# Mutating an antibody Fv against a Romboutsia YjcQ family protein

The target is a YjcQ family protein from Romboutsia: MNDIKIKILDKLNFGLNVTYKTSGIERSLFNSIVKELAEDGYVKFTPETNEMFKDDVNNVRITSKGKEFIENYKK

The starting Fv, with VH and VL each numbered sequentially: VH: QVQLQESGGGLVNLGGSMTLSCVASGFTFSDYRMSWVRQTPEKTLELVAAIDRSSGTTYYPDTLKGRVTISRDNAKKTLYLQMSSLNFEDTALYYCARASRDSRAFDYWGQGTTVTVSS VL: DIELTQSPPSLPVSLGDQVSISCRSSQSLLDVDGDNLLHWYLQKPGQSPKLVIYKASNRYSGVPDRFSGSGSGTDFTLKISRVAAEDLGLYFCSQGGFLPWTFGSGTKLEIK

Folding the sequences together gives this model.
Amino acid sequence: MNDIKIKILDKLNFGLNVTYKTSGIERSLFNSIVKELAEDGYVKFTPETNEMFKDDVNNVRITSKGKEFIENYKK
Amino acid sequence: QVQLQESGGGLVNLGGSMTLSCVASGFTFSDYRMSWVRQTPEKTLELVAAIDRSSGTTYYPDTLKGRVTISRDNAKKTLYLQMSSLNFEDTALYYCARASRDSRAFDYWGQGTTVTVSS
Amino acid sequence: DIELTQSPPSLPVSLGDQVSISCRSSQSLLDVDGDNLLHWYLQKPGQSPKLVIYKASNRYSGVPDRFSGSGSGTDFTLKISRVAAEDLGLYFCSQGGFLPWTFGSGTKLEIK
């Protein structure tokens, strides 16, 4: 688990809304990281329906698996 | 045994400033998210501020933004609340509260410190 | 902000009564895993709030089994099956799902 993934999970677990804008992470990297987290079961998201931005992720929410991981994570 | 001890309350003039402190013991302070919650004379509970385990992420309700600051010193196991431009609506009992790691519910509260805003 | 509407605001009882307190949320409190992020606190006279029920239905450590929580989504209930003297005080529901976390207006459980 890299530092960017930890940062996203920690903010989501706190209760904050996390987007590529609010996180300060480059857009395509943010979308890729969230998709990896979702594939591993740590988050869920809503795919963008606008064709112009179809690679974007929306409404990123942490799962119980993600909460359990981040609560036990020691850096 | 978990303990949270608030201090720094008292009488303060309208428009004034003050800092509240909360000293923690009996748990690994740096592992827990912390908040300030206040109880008005009408007994209403309101979130004042919340802070992540490090001091990097904070939250303030819109009505308080710009005049309150939450901070923590994990080495001293101490939580702080700085307040400025105090008004009569800030008169309340201010609690330090620890968020449960599992449920995020407030599983421990201090005894509170009273802030009274007067003219 | 999510509004939590508690009822009743005052609940006079005799010891041994069964009572229920209602909490209604302006929005669903279900998270993506189906957990209800609704908690119940008791503030006894002269004391700070203490956690009673978390995630709608889970008793916090040390809470007697006469306390139970139920409900899902927007409608929640706290039940006390046999009120004891140590149960008297001010009950709050609270939601922990959406910042700012908010509290109900309270229900005062007191002797008739």

Every structure and binding effect described here is computed rather than measured.

## VH I51→V

Is the VH I51→V mutant worth pursuing for binding?

Not for binding, which is predicted to be about unchanged. In CDR-H2, isoleucine only grazes target F14, and so does the smaller valine. The missing methyl group probably contributes little to the interface, and the starting design remains the running best.

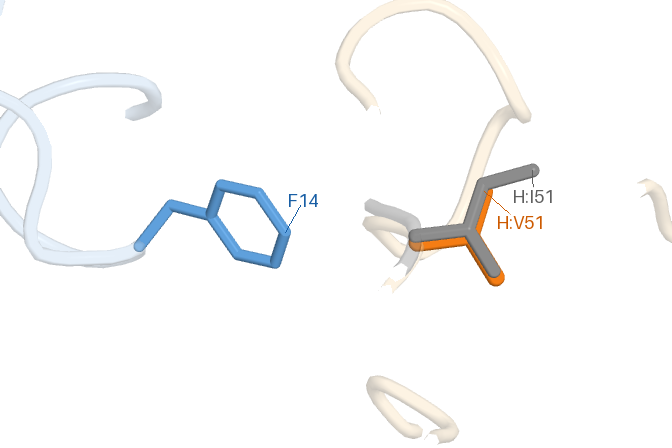
VH I51→V beside target F14, with the old side chain gray, the new one orange and the target blue. In every panel, a dashed line is a polar contact in that particular model; the text goes by what most predictions agree on, which may be fewer bonds.

## VH D52→E and Y59→E, VL D31→N and V32→T

Would you expect these mutations to destabilise the complex?

Yes, the predicted destabilisation is large. In the running best, VH D52 rests on target F14 near target D10, and VH Y59 brushes the same ring. VL D31 forms a salt bridge with target K67, while VL V32 lies against target K44, R61 and T63.

The mutant cannot be placed reliably on the target. Losing the salt bridge or adding charge beside an aromatic ring could hurt, but no mutation can be singled out.

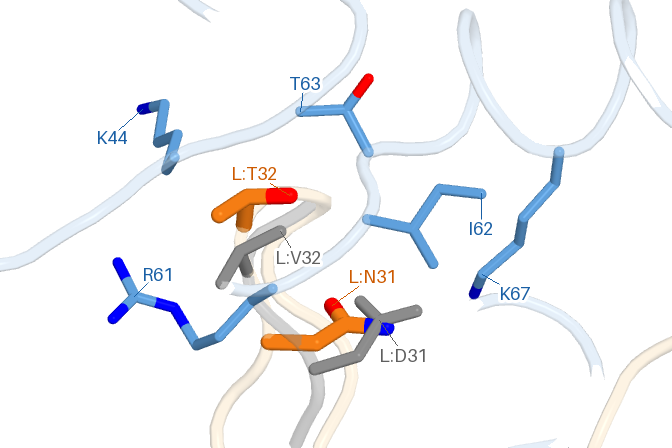
VL V32→T and D31→N with target K44, R61, I62, T63 and K67.

## VH R104→Q

Does VH R104→Q improve or worsen binding?

Neither; the prediction looks neutral, and arginine stays. This CDR-H3 arginine lies against target N13 and F14 and hydrogen-bonds to their backbones. Glutamine keeps only the bond to target N13, which suggests that a neutral hydrogen-bond donor can suffice here.

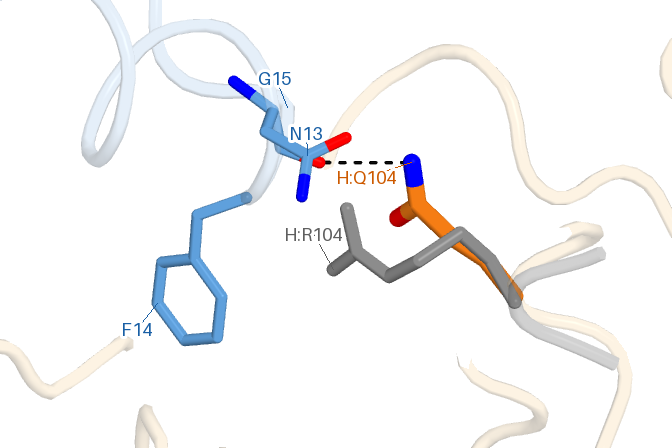
VH R104→Q with target N13, F14 and G15.

## VH D52→L

Is VH D52→L worth pursuing for binding?

No, it is predicted to bind worse. The CDR-H2 aspartate touches target F14 and sits near the like charge of target D10, so leucine might seem a better match. Yet the mutant has no dependable bound structure, and the old contacts do not explain the loss.

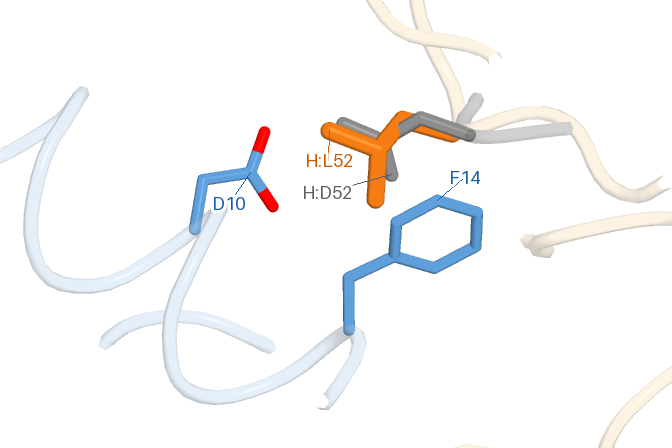
VH D52→L with target D10 and F14.

## VH T57→L

Would you expect VH T57→L to destabilise the complex?

No, the complex is predicted to be much more stable, and this mutant becomes the running best. The CDR-H2 threonine contacts target F14 and L16. Leucine gives up target L16 and settles against target D10, K11 and F14. Its longer, nonpolar side chain probably fits this helix better, covering the aromatic ring and the carbon portions of the charged side chains.

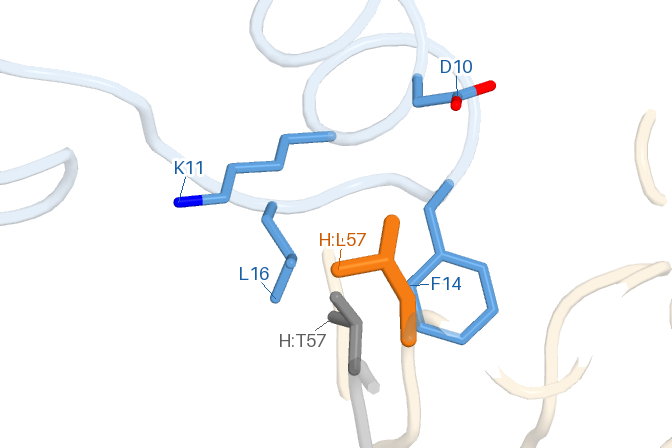
VH T57→L with target D10, K11, F14 and L16.

## VH R53→H, VL V32→D, L37→T and G97→Q

Can you tell whether this combination improves or worsens binding?

It worsens predicted binding. In the running best, VH R53 hydrogen-bonds to the backbones of target I70 and E71, whereas histidine bonds only to E71. VL D32 gains a salt bridge with target R61 but lacks valine's contact with target T63. VL position 37 makes no lasting contact either way, and VL position 97 still just skims target G15.

Elsewhere, VH R101 loses its bond to the target E71 backbone. The new pairings apparently fail to offset the losses, though the blame cannot be divided.

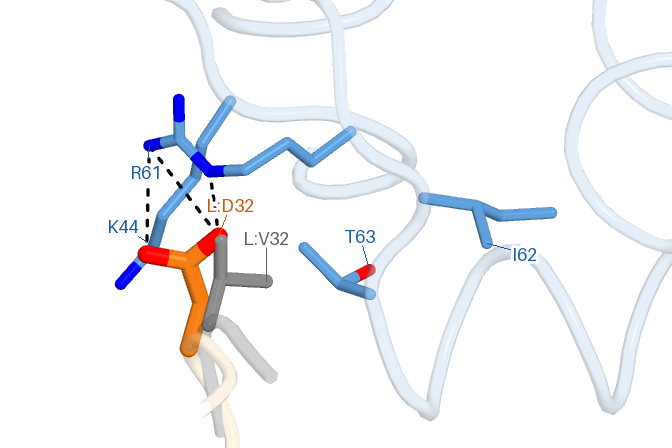
VL V32→D with target K44, R61, I62 and T63.

## VH A50→F, VL D33→L

Is this double mutant worth taking further for binding?

No, its computed binding is weaker. VH position 50 meets target F14 as either alanine or phenylalanine. In CDR-L1, VL D33 hydrogen-bonds to the backbone and side chain of target S64. Leucine still touches target T63 and S64 but cannot make those bonds.

VH R33 also loses its salt bridge with target E71. The cost could come from the missing polar contacts, the added bulk or both.

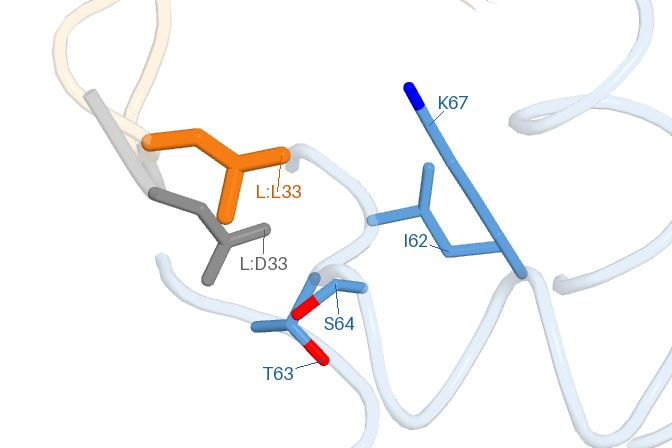
VL D33→L with target I62, T63, S64 and K67.

## VL V32→G

Should VL V32→G be expected to destabilise the complex?

No, modelled stability stays about the same, and the running best is unchanged. Glycine gives up valine's packing against target K44, R61 and T63, but its backbone hydrogen-bonds to target K44 and the I62 backbone. Contacts shift elsewhere too: VH D52 pairs with target K74, and VH R101 lets go of target E71. The gains and losses plausibly cancel.

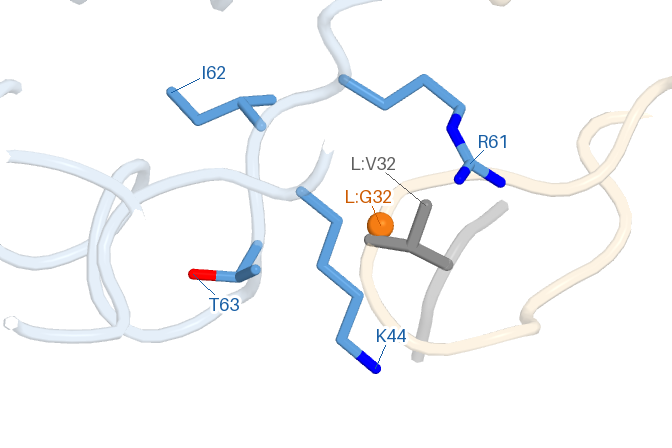
VL V32→G with target K44, R61, I62 and T63.

## VH D31→W, D52→M and L57→N, VL F98→N

Do these mutations improve or worsen binding?

They worsen it greatly in the prediction, leaving no trustworthy bound arrangement. Beforehand, VH D31 has no stable contact, VH D52 touches target F14, VH L57 covers target D10, K11 and F14, and VL F98 leans on target R61. Replacing the helpful leucine with polar asparagine is a reasonable suspect, but its effect is not isolated.

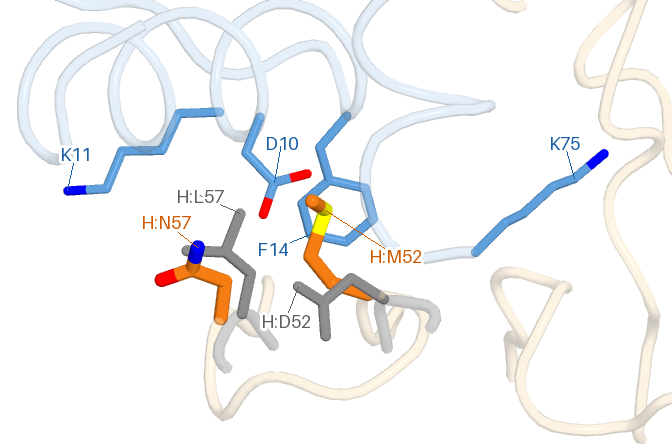
VH L57→N and D52→M with target D10, K11, F14 and K75.

## VH R53→K, VL N58→K, G97→F and F98→E

Is this mutant worth pursuing for binding?

Yes, it is predicted to bind better, and all its mutations join the running best. VH K53 forms a salt bridge with target E71 in place of arginine's bonds to the target backbone. In CDR-L3, VL G97 scarcely reaches target G15, but phenylalanine there lies against target R61. Next door, VL F98→E trades packing on that arginine for a salt bridge. VL position 58 has no persistent contact before or after.

Target R61 thus gets both an aromatic neighbour and an opposite charge. This may help outweigh the loss of VH R101's bonds to target E71, although the credit belongs to the whole set.

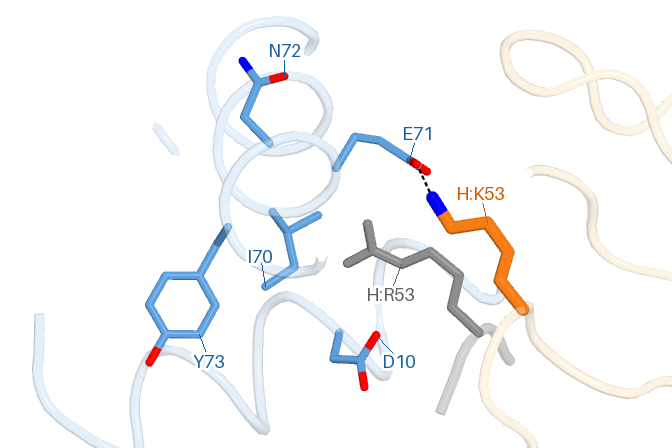
VH R53→K with target D10, I70, E71, N72 and Y73.

## VH R33→I and D52→L

Would you expect this pair to destabilise the complex?

Yes, the modelled complex is less stable. VH R33, in CDR-H1, contacts target N13 and F14 and pairs with target E71, while VH D52 now pairs with target K74. Both nonpolar replacements still touch target F14, and leucine also meets target D10, but the salt bridges disappear. This part of the target seems to need charged partners as well as packing.

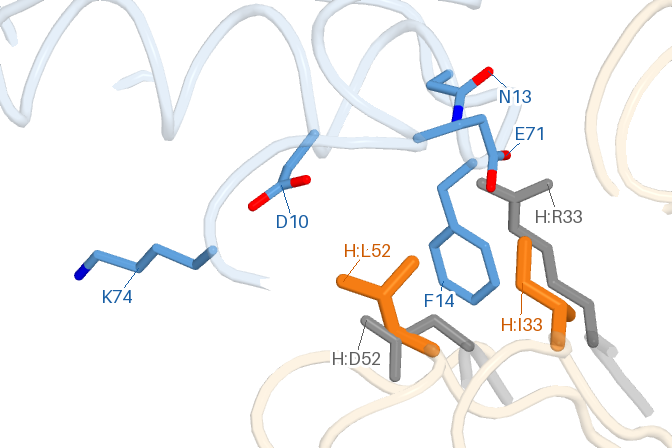
VH D52→L and R33→I with target D10, N13, F14, E71 and K74.

## VH T58→L, VL L99→V

Can you tell whether these mutations improve or worsen binding?

They worsen predicted binding sharply. VH position 58 only brushes target F14 with either side chain. VL L99 spans target F14, G15 and L16, whereas the shorter valine packs only against L16, though the backbone hydrogen bond to target G15 survives. VH Y59 also loses contact with target L16. Poorer coverage of this nonpolar patch is a likely cause, but neither mutation is tested alone.

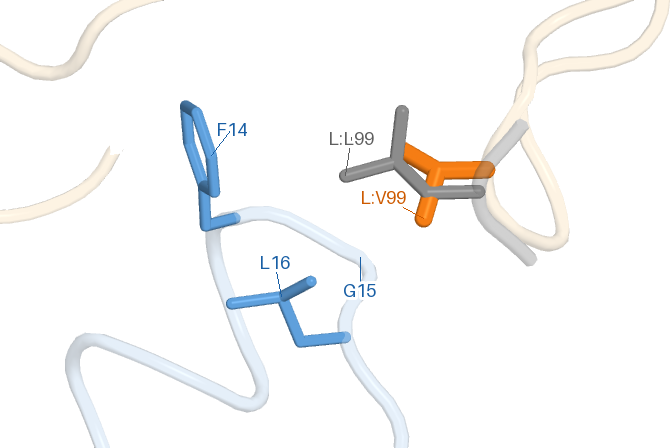
VL L99→V with target F14, G15 and L16.

## VH S54→D, VL V32→T

Does this double mutant merit pursuing for binding?

Yes, computed binding improves, and it becomes the running best. In CDR-H2, VH S54 hardly reaches target K74, while aspartate forms a salt bridge with it. VL T32, similar in shape to valine, keeps the packing against target K44, R61 and T63 and adds a hydrogen bond to the target I62 backbone.

VL D33 also gains a salt bridge with target K67 while slipping off target T63. Either mutation, or both, could account for the improvement.

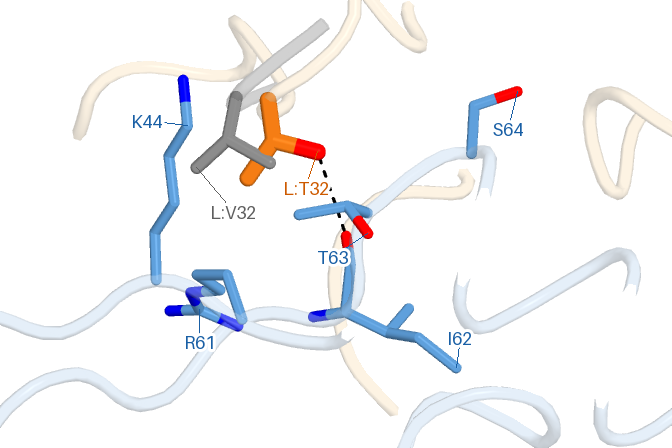
VL V32→T with target K44, R61, I62, T63 and S64.

## VH R33→I and D52→L, VL D31→G and T32→S

Would you expect this set to destabilise the complex?

Yes, the prediction is a severe loss of stability, with no reliable placement on the target. In the running best, VH R33 bonds to the target N13 backbone, VH D52 pairs with target K74 and VL D31 pairs with target K67. Their replacements cannot make these side-chain interactions. Serine also lacks the methyl group of VL T32, which sits against target K44, R61 and T63. Losses on both chains may add up.

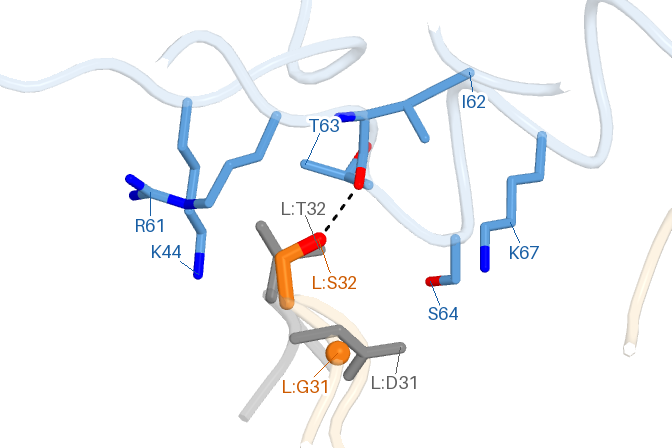
VL T32→S and D31→G with target K44, R61, I62, T63, S64 and K67.

## VH D52→S and G56→S

Does this pair improve or worsen binding?

It worsens modelled binding. VH S52 still touches target F14 and removes the like charge near target D10, but forfeits the salt bridge with target K74. VH G56 has no regular contact, and serine there merely grazes target D10 and K74. VH R33 also loses its bond to the target N13 backbone. The aspartate may be worth more than its repulsion costs, though the second mutation clouds that reading.

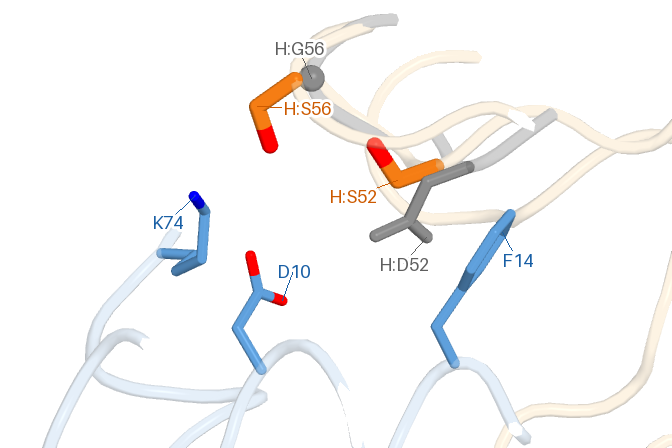
VH D52→S and G56→S with target D10, F14 and K74.

## VH R33→K, L57→Y and R104→K, VL T32→F

Is this combination worth pursuing for binding?

No, it is predicted to bind far worse. VH K33 pairs with target E71 but lacks arginine's bond to the target N13 backbone. VH K104 keeps a backbone bond to target N13 and drops the one to target L12. VH Y57 retains leucine's contacts and adds target L16, while VL F32 loses target T63 and the I62 hydrogen bond.

The salt bridges from VL D33 to target K67 and VL E98 to target R61 vanish too. The larger rings may displace the binder, but the individual effects are unresolved.

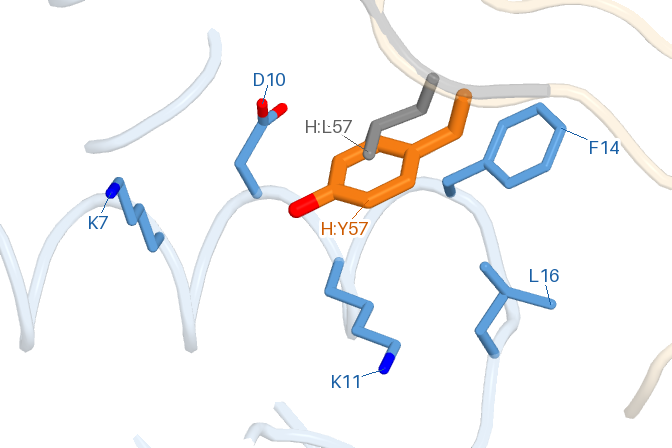
VH L57→Y with target K7, D10, K11, F14 and L16.

## The final design and what the target favors

The best design overall carries VH R53→K, S54→D and T57→L with VL V32→T, N58→K, G97→F and F98→E. It is predicted to bind far better than the start, with a confidently modelled interface.

Its sequence is: VH: QVQLQESGGGLVNLGGSMTLSCVASGFTFSDYRMSWVRQTPEKTLELVAAIDKDSGLTYYPDTLKGRVTISRDNAKKTLYLQMSSLNFEDTALYYCARASRDSRAFDYWGQGTTVTVSS VL: DIELTQSPPSLPVSLGDQVSISCRSSQSLLDTDGDNLLHWYLQKPGQSPKLVIYKASKRYSGVPDRFSGSGSGTDFTLKISRVAAEDLGLYFCSQGFELPWTFGSGTKLEIK

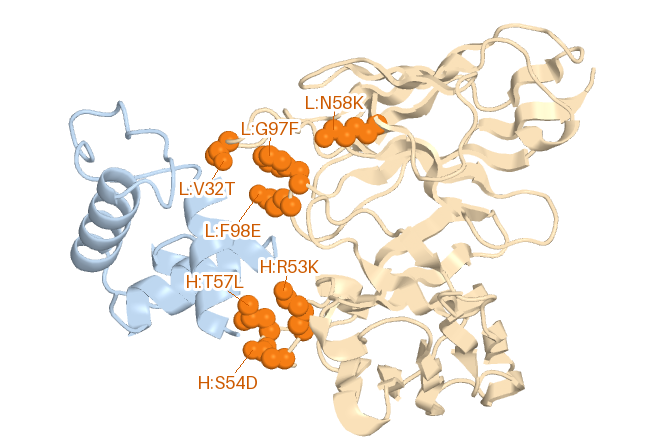
The final complex, with the target pale blue, the binder pale orange and side chains that differ from the start as orange spheres.

The predictions favor nonpolar cover around target F14 and L16. Leucine at VH 57 is the only gain traced to a single mutation, and VL L99 and VH Y59 extend the coverage.

Around that patch, they favor complementary charges: VH K53 for target E71, VH D52 and D54 for target K74, VL D31 and D33 for target K67, and VL E98, beside aromatic VL F97, for target R61. Exposed target backbone takes hydrogen bonds from VH R33, VH R104 and VL T32. There is some latitude, since glutamine at VH 104 and glycine at VL 32 look neutral in earlier designs.

The predictions argue against replacing VH D52, despite its closeness to target D10, because every mutant that does so fares worse. On the less direct evidence of combined mutations, they also disfavor shortening VL L99, putting nonpolar residues at VH 33 or VL 33, placing a bulky ring at VL 32, and exchanging VH L57 for asparagine or tyrosine.